Nanobody mutations against a Pedobacter N-acetyltransferase domain

The surface this nanobody covers combines helices, strands and loops, with aromatic and aliphatic side chains lying among charged ones. It belongs to an N-acetyltransferase domain-containing protein from Pedobacter.

Target sequence: MKIIQSSTINPVQKKAIHDLWNQEYPAKLKHGELNDLDDYLSGLADVEYHLLTSPSEEVVGWALRFTRNNQPWFAVVIDSNLHGQGHGRRLLDEMKKHTAELNGWVIDHNKDLKENGEYYRSPLGFYLKNEFIILPETRLELEKMSAVAIRWVNKK

Starting nanobody: QVQLVESGGGSVQAGGSLRLSCAASGSTYNLDPMAWFRQAPGKGREGVAVIDNNKRYGDAVKGRFTISQDNAKNTLYLQMNSLKPEDTAMYYCAAGYATAMLPYRFDPSDYQYWGQGTQVTVSS

Co-folded model of the target and the binder:
């Protein structure tokens, strides 16, 4: 499996990001249309994509790093059939190389269903193992989503 | 907690202009995006304009309305020019948090914080 870093994506890669989003996140967070993803991505500053690709060059995971309010934010999605194989750590390590911090949102419960009827498992434990801390007073609370902010800081 | 307070609404004749303001206070850290929504009687909330790294406008207001913000004062603005009677509505300020999991710009269910609204009435 290879990781491709780019500031831009082509239509095939964009479709794959869209499909993985709808497959792996809770069904409540589904993009309806590919144009909805386009609208989202166009609003991000300083976007860097990290694409995990199979030997057949299919995108099977992705990470986004972007800037908001002069802070780097991120998200990671990997095909659930590939979980537990170190790919998430590899994507995090690529994002950490050129930044002093990373900020993200994590769903910290296991109660939301994915499109396939399986529960979305909180990745909180994975991030804690990778030196992130929880910011417990910083919560995103919407009808469709309950999440806590997490942060990693480069100690060097 | 975040509080949003709109101001600048009022009555104006068609063709006129108004400028709405939204003052944000409290724990405003990391609020992005910010948006204006509107609701006419008997209708749902309609997205008017959204600002993040870019500016987006609903089709009905494109070319007539301008969204802007002053980050130093935590204030969002909506300049409304060439007003039409169909612009009559309650106008709401909304704010969300930066997240890769909520891509929606004009979906009101993606915004965590809302003001109480300011009325705009445009007469013929």
């Amino acid at each position: 499996m290879k990781i491709i870093q780019s500031s831009t994506i082509n239509p095939v890669q964009k479709k794959a990001i869209h499909d993985l989003w709808n497959q792996e996140y809770p069904a409540k967070l589904k993009h309806g249309e590919l144009n909805d993803l386009d609208d989202y991505l166009s609003g991000l500053a300083d976007v860097e994509y990290h694409l995990l690709t199979s030997p057949s060059e299919e995108v099977v995971g992705w990470a986004l790093r972007f800037t908001r309010n002069n802070q780097p934010w991120f998200a990671v999605v990997i095909d659930s059939n590939l979980h537990g194989q170190g790919h998430g750590r590899r994507l995090l390590d690529e994002m950490k190389k050129h930044t002093a911090e990373l900020n993200g949102w994590v769903i910290d419960h296991n109660k939301d269903l994915k499109e396939n009827g399986e529960y979305y498992r909180s990745p909180l434990g994975f991030y804690l193992k990778n030196e992130f801390i929880i910011l417990p007073e910083t919560r995103l609370e919407l009808e469709k989503m309950s999440a806590v902010a997490i942060r990693w800081v480069n100690k060097k | 907690q975040v509080q949003l307070v709109e101001s600048g609404g009022g009555s104006v004749q068609a063709g006129g202009s108004l400028r709405l303001s939204c003052a944000a206070s409290g724990s405003t850290y990391n609020l992005d995006p910010m948006a204006w929504f509107r609701q006419a009687p008997g209708k749902g909330r309609e997205g008017v304009a959204v600002i993040d790294n870019n500016k987006r406008y609903g089709d009905a207001v494109k070319g007539r309305f301008t969204i802007s913000q002053d980050n130093a004062k935590n204030t969002l603005y909506l300049q409304m020019n060439s007003l039409k009677p169909e612009d009559t509505a309650m106008y709401y300020c909304a704010a969300g948090y930066a997240t890769a999991m909520l891509p929606y710009r004009f979906d009101p269910s993606d915004y965590q914080y809302w003001g109480q609204g300011t009325q705009v009435t445009v007469s013929s």

All structures and outcomes here come from computation, and none has been measured experimentally. Residues are numbered sequentially along each chain, without an antibody numbering scheme. Every mutation is in the binder, and each mutant is built from and compared with the incumbent, the best design so far.

1. Problem: In CDR3, Arg105 rests against target Asp39, and Asp110 forms a salt bridge with target Lys144. What does p.Arg105Tyr + p.Asp110Asn do? Solution: The pair is expected to help and becomes the incumbent. Tyr105 keeps the Asp39 contact, lies against target Tyr40 and hydrogen-bonds to its backbone, while Asn110 gives up the salt bridge. The ring's added contact may outweigh that loss, though neither mutation is tested alone.

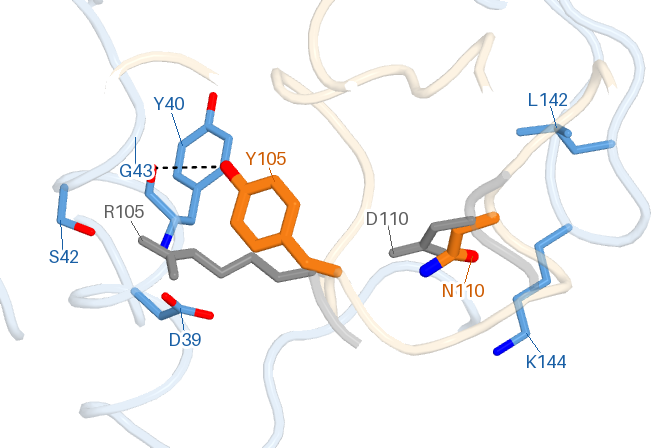
The site of p.Arg105Tyr + p.Asp110Asn, with old side chains gray, new ones orange and target residues, including Asp39, Tyr40 and Lys144, blue. Throughout, dashed lines are the polar contacts of just the one model drawn; a bond that most other predictions lack is treated as absent in the text.

2. Problem: Asn53 in CDR2 lies along target Gly43, Leu44 and Ala45, hydrogen-bonding to the backbone there. How does p.Asn53Thr fare? Solution: It is expected to hurt, so Asn53 stays. Threonine holds on to Gly43 alone, probably because its short, branched side chain cannot reach as far as the amide.

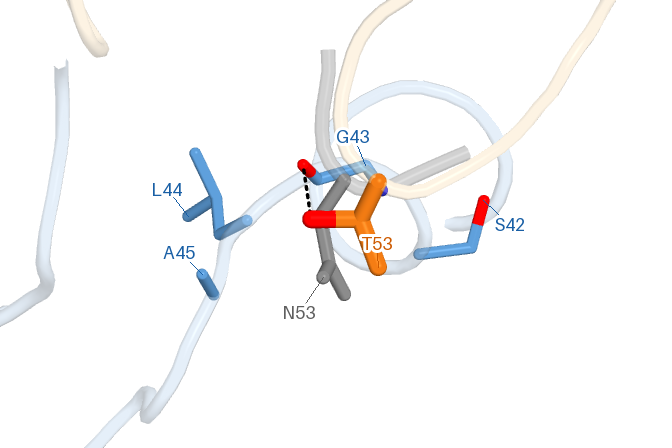
p.Asn53Thr beside target Gly43, Leu44 and Ala45.

3. Problem: The backbone of CDR1's Asp32 bonds to target Arg68, Tyr105 sits on target Asp39 and Tyr40, and Asn110 grazes target Lys144. What follows from p.Asp32Asn + p.Tyr105Arg + p.Asn110Asp? Solution: The incumbent stands, as this mutant is expected to hurt. Asn32 still bonds to Arg68 and Asp110 regains its salt bridge, but Arg105 finds no stable partner. This fits a useful role for the tyrosine, although the lost charge at 32 may also matter.

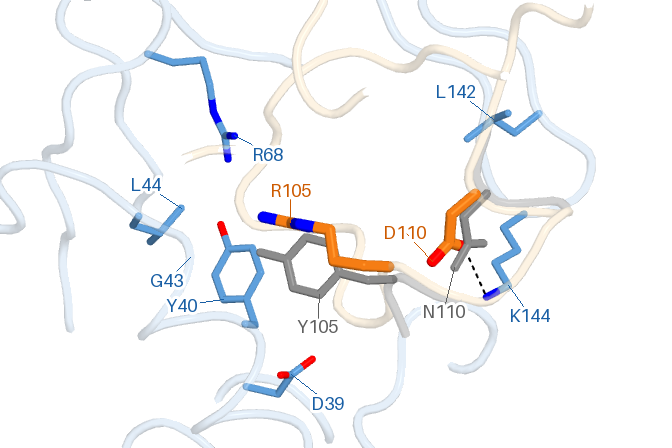
p.Tyr105Arg + p.Asn110Asp near target Asp39, Tyr40 and Lys144.

4. Problem: In CDR3, Tyr104 hydrogen-bonds to target Gly32 and Asp36, Asp107 pairs with target Lys144, and Asn110 is scarcely engaged. What of p.Tyr104Phe + p.Asp107Glu + p.Asn110Gln? Solution: These conservative changes are expected to hurt and are dropped. Phe104 lacks the hydroxyl for those bonds, Glu107 loses the salt bridge despite keeping its charge, and Gln110 only brushes target Leu142. The lost polar contacts are the likely cost.

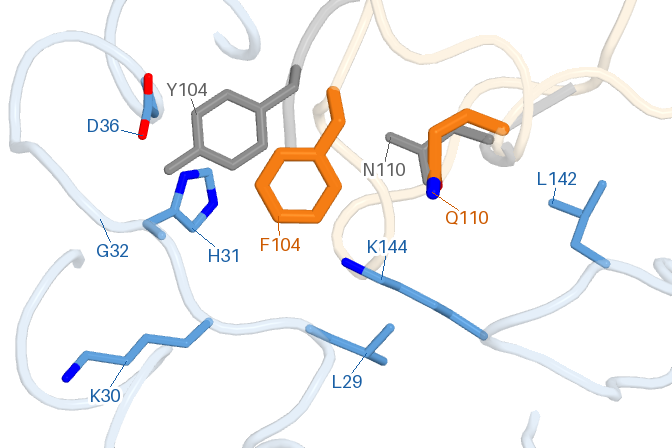
p.Tyr104Phe + p.Asn110Gln near target Gly32, Asp36 and Lys144.

5. Problem: Asn30 in CDR1 bonds to target Arg68 and leans on target Trp73 and Trp105. What happens with p.Asn30Ser? Solution: The change is expected to hurt, and Asn30 is retained. Serine instead meets target Arg68, Asn69 and Gln71, which apparently does not make up for leaving the tryptophans.

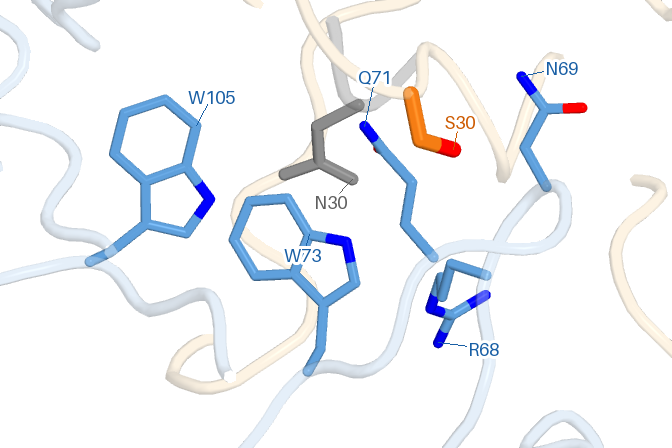
p.Asn30Ser among target Arg68, Asn69, Gln71, Trp73 and Trp105.

6. Problem: Leu31 in CDR1 skims target Asn69, while Leu102 in CDR3 nestles against target Leu29 and Met145. How does p.Leu31Glu + p.Leu102Phe compare? Solution: It is expected to hurt badly and is discarded. Glu31 makes only glancing contacts, Phe102 adds target Leu142, and binder Tyr29 leaves target Trp73 and Asn103. An unpaired charge or an ill-fitting ring could be responsible, but the contacts do not settle it.

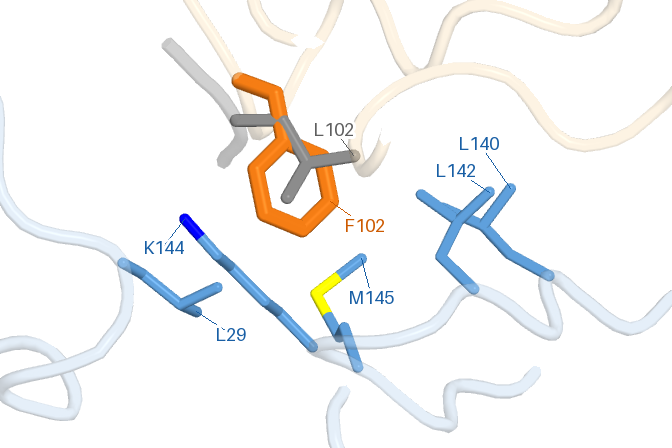
p.Leu102Phe with target Leu29, Leu142 and Met145.

7. Problem: Leu31 hardly meets the target, the backbone of CDR3's Ala100 bonds to target Tyr40, and Asp107 pairs with target Lys144. What does p.Leu31Trp + p.Ala100Lys + p.Asp107Lys bring? Solution: Expected to hurt, the trio is set aside. Trp31 adds nothing, Lys100 touches target Ala75 but loses the backbone bond, and Lys107 sits near Lys144. Charge repulsion and a lysine in aromatic surroundings are both plausible penalties.

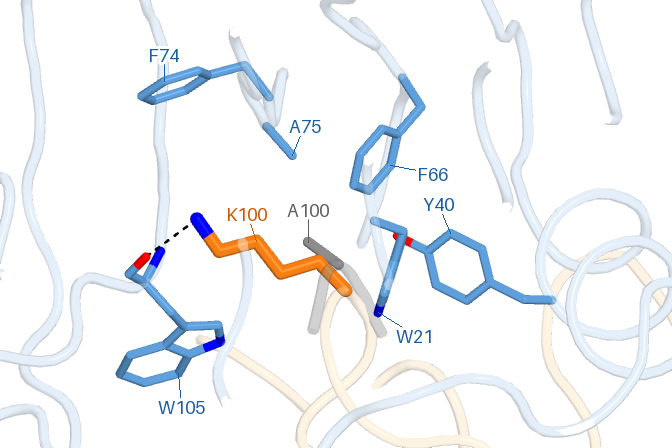
p.Ala100Lys amid target Trp21, Tyr40, Phe66 and Ala75.

8. Problem: Pro33 in CDR1 is just within reach of target Arg68, as is Gly96 in CDR3 of target Leu140 and Leu142. What comes of p.Pro33Ile + p.Gly96Met? Solution: The pair is expected to hurt and goes no further. Neither new side chain finds a lasting contact. Proline and glycine have unusual backbone preferences, so replacing them may disturb the loops.

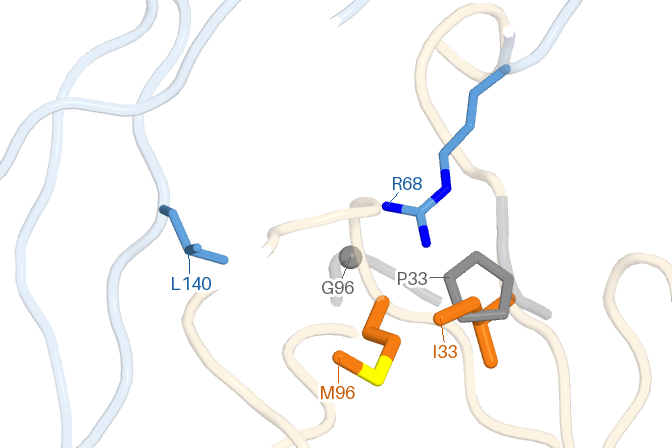
p.Pro33Ile + p.Gly96Met with target Arg68 and Leu140.

9. Problem: Tyr29 in CDR1 covers a target patch including Trp73, Asn103 and Leu135, and Pro103 in CDR3 lies on target Leu29, Lys30 and His31. What is the effect of p.Tyr29Leu + p.Pro103Thr? Solution: Little change is expected, and the incumbent remains. Binder Leu29 disengages, while Thr103 bonds to target His31 and touches target Trp21 and Tyr40. Gain and loss may cancel, or the tyrosine's patch may contribute little.

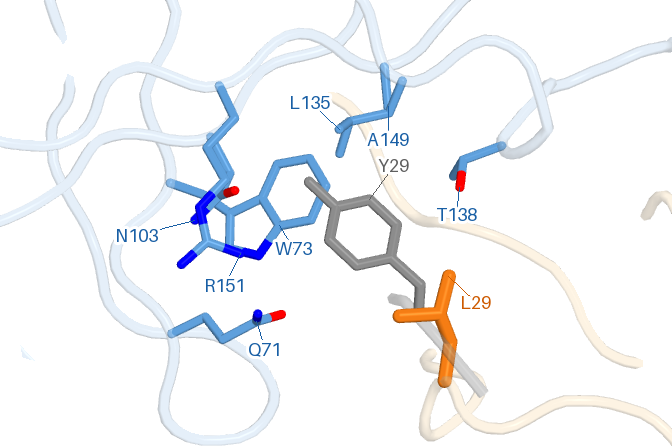
p.Tyr29Leu by target Trp73, Asn103 and Leu135.

10. Problem: Pro33 grazes target Arg68, Tyr104 bonds to target Gly32 and Asp36, and Asp107 bridges to target Lys144. Where does p.Pro33Ala + p.Tyr104Thr + p.Asp107Asn lead? Solution: This mutant is expected to hurt greatly and is not kept. Ala33 and Thr104 make no firm contact, and neutral Asn107 only skims Lys144. Giving up polar links on both sides of the loop probably contributes.

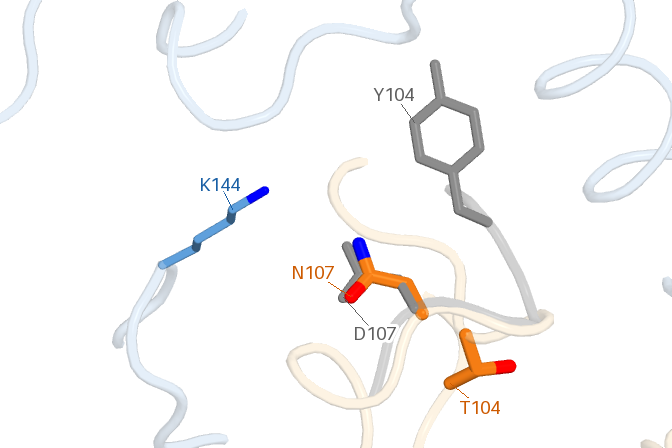
p.Tyr104Thr + p.Asp107Asn and target Lys144, with the old binder laid onto the new pose.

11. Problem: Leu31 brushes target Asn69, Ala98 in CDR3 rests on target Trp105, and Tyr104 bonds to target Gly32 and Asp36. What about p.Leu31Ile + p.Ala98Ser + p.Tyr104Arg? Solution: Together they are expected to help, making a new incumbent. The Ile31 backbone bonds to Asn69 and Ser98 bonds to target Arg68. Arg104 stays against Asp36 and bonds to the backbone of target Lys30, despite the like charge of target Lys144 nearby. The new hydrogen bonds may explain the gain, but no single mutation can be credited.

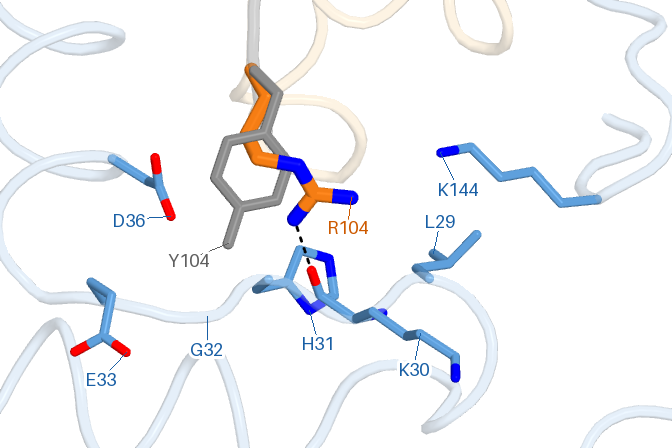
p.Tyr104Arg near target Lys30, Asp36 and Lys144.

12. Problem: Tyr111 in CDR3 makes only slight contact with target Leu142. What does p.Tyr111Arg change? Solution: It is expected to hurt, so the tyrosine stays. Arginine is equally peripheral, but binder Ala100 loses its backbone bonds to target Trp21 and Tyr40. The effect seems indirect, perhaps because the tyrosine supports the loop's shape.

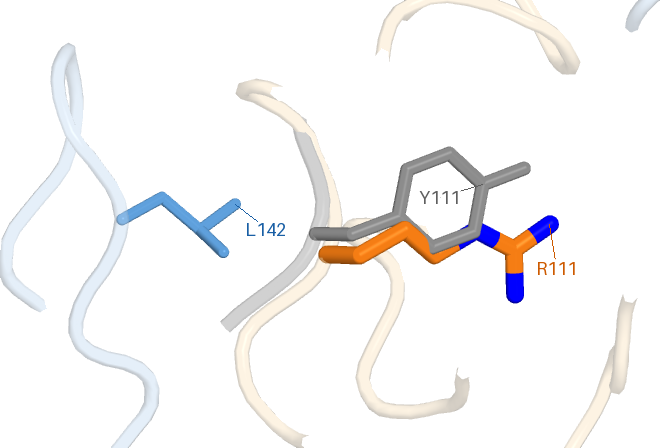
p.Tyr111Arg next to target Leu142.

13. Problem: Ala100 touches target Tyr40 and bonds through its backbone to both that residue and target Trp21. How does p.Ala100Val perform? Solution: Valine is expected to help and joins the incumbent. It preserves the bonds and now presses against target Trp21, Tyr25 and Trp62 as well as Tyr40. A compact, nonpolar branch probably fills this aromatic pocket better than alanine or the long, charged lysine.

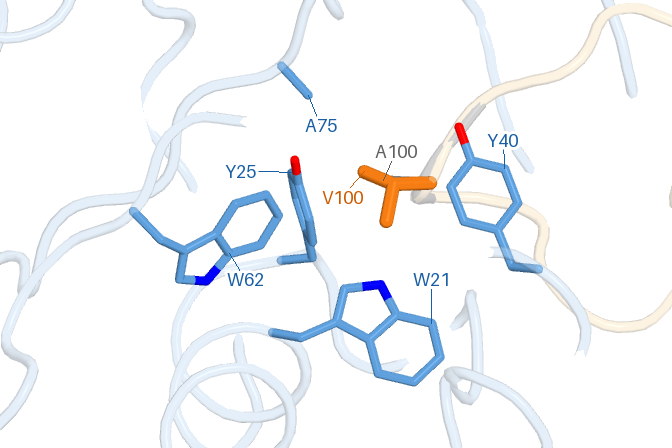
p.Ala100Val among target Trp21, Tyr25, Tyr40 and Trp62.

14. Problem: Arg104 lies against target Lys30 and Asp36, bonding to the former's backbone. What results from p.Arg104Lys? Solution: No appreciable difference is expected, and arginine is kept. Lysine retains only the Asp36 contact, suggesting that reaching this acid matters more than the bond to Lys30.

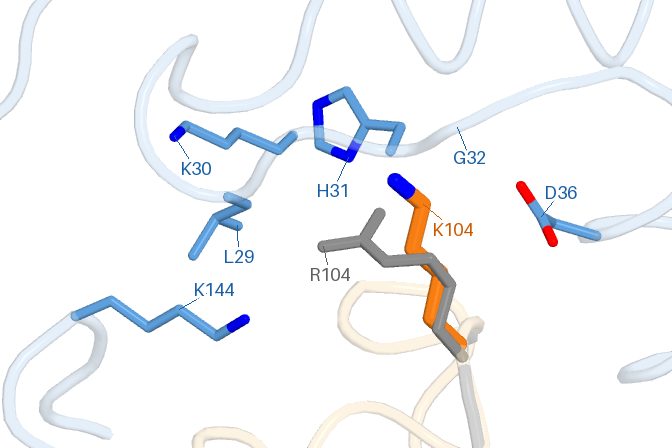
p.Arg104Lys near target Lys30, Asp36 and Lys144.

15. Problem: Ser98 bonds to target Arg68, while Gln112 in CDR3 bonds to the backbone of target Arg139 and Glu141. What does p.Ser98Trp + p.Gln112Tyr do? Solution: The incumbent holds, with this pair expected to hurt severely. Trp98 contacts target Tyr40, Leu44, Phe66 and Arg68, and Tyr112 rests on Glu141, but the original hydrogen bonds vanish. Binder Arg56 also loses its salt bridge to target Asp39, hinting that the added bulk shifts the fit.

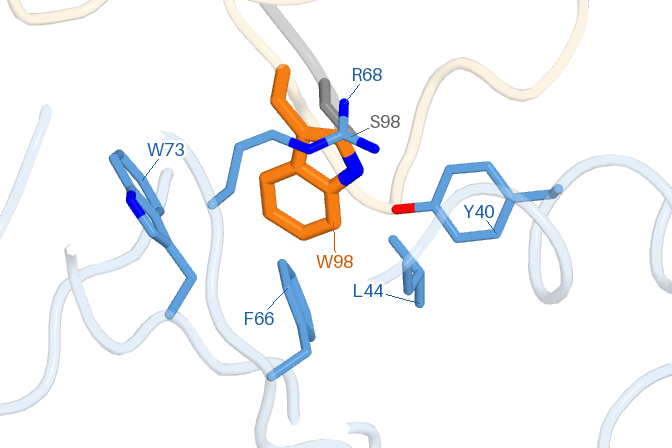
p.Ser98Trp among target Tyr40, Leu44, Phe66 and Arg68.

16. Problem: Ser98 bonds to target Arg68, Leu102 sits on target Leu140, Leu142 and Met145, and Tyr105 covers target Asp39 and Tyr40. How does p.Ser98Glu + p.Leu102Phe + p.Tyr105Phe turn out? Solution: It is expected to hurt a great deal and is left behind. Glu98 bonds to Tyr40 without forming a salt bridge to Arg68, Phe102 leaves Leu140 and Leu142, and Phe105 keeps the tyrosine's contacts. Crowding at 98 or 102 would fit the earlier mutants, though neither is isolated.

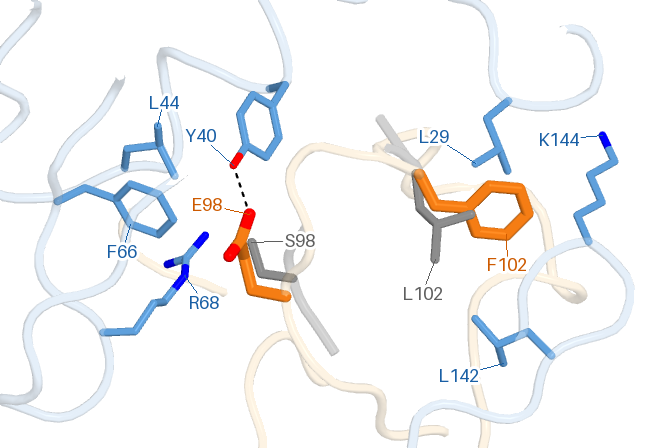
p.Ser98Glu + p.Leu102Phe with target Tyr40, Phe66, Arg68 and Leu142.

The best design overall is mutant 13, carrying p.Leu31Ile + p.Ala98Ser + p.Ala100Val + p.Tyr104Arg + p.Arg105Tyr + p.Asp110Asn. Its interface is modelled with confidence, and it is predicted to bind far better than the start.

Final nanobody: QVQLVESGGGSVQAGGSLRLSCAASGSTYNIDPMAWFRQAPGKGREGVAVIDNNKRYGDAVKGRFTISQDNAKNTLYLQMNSLKPEDTAMYYCAAGYSTVMLPRYFDPSNYQYWGQGTQVTVSS

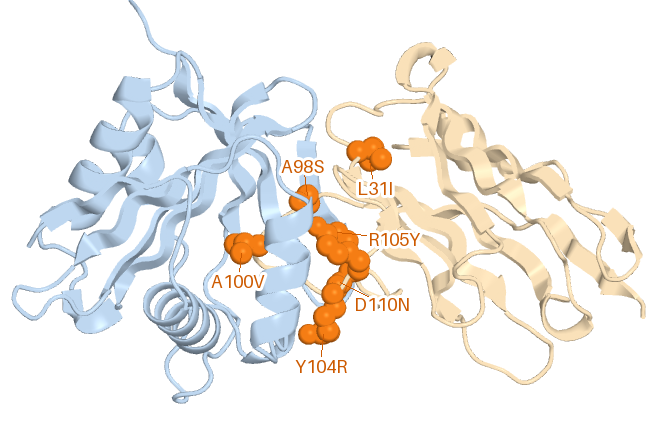
The final complex, target pale blue and binder pale orange, with side chains that differ from the start as orange spheres.

The predictions favor a binder with a snug, nonpolar CDR3 tip. That means valine at 100 in the pocket of target Trp21, Tyr25, Tyr40 and Trp62, followed by Met101 and Leu102 against the surface around target Met145. Beside these, they favor a small polar residue at 98 for target Arg68, arginine or lysine at 104 by target Asp36, and tyrosine at 105 over target Asp39 and Tyr40. Asp107 and Asn110 engage target Lys144, Gln112 bonds to the target's strand backbone, and Asn30 and Asn53 each do better than the substitute tried.

The predictions disfavor replacing Tyr111, even though it hardly meets the target. On less direct evidence, from combined mutations, they also warn against large residues at 98, lysine at 100, phenylalanine at 102, and changes to Asp107, Pro33 or Gly96.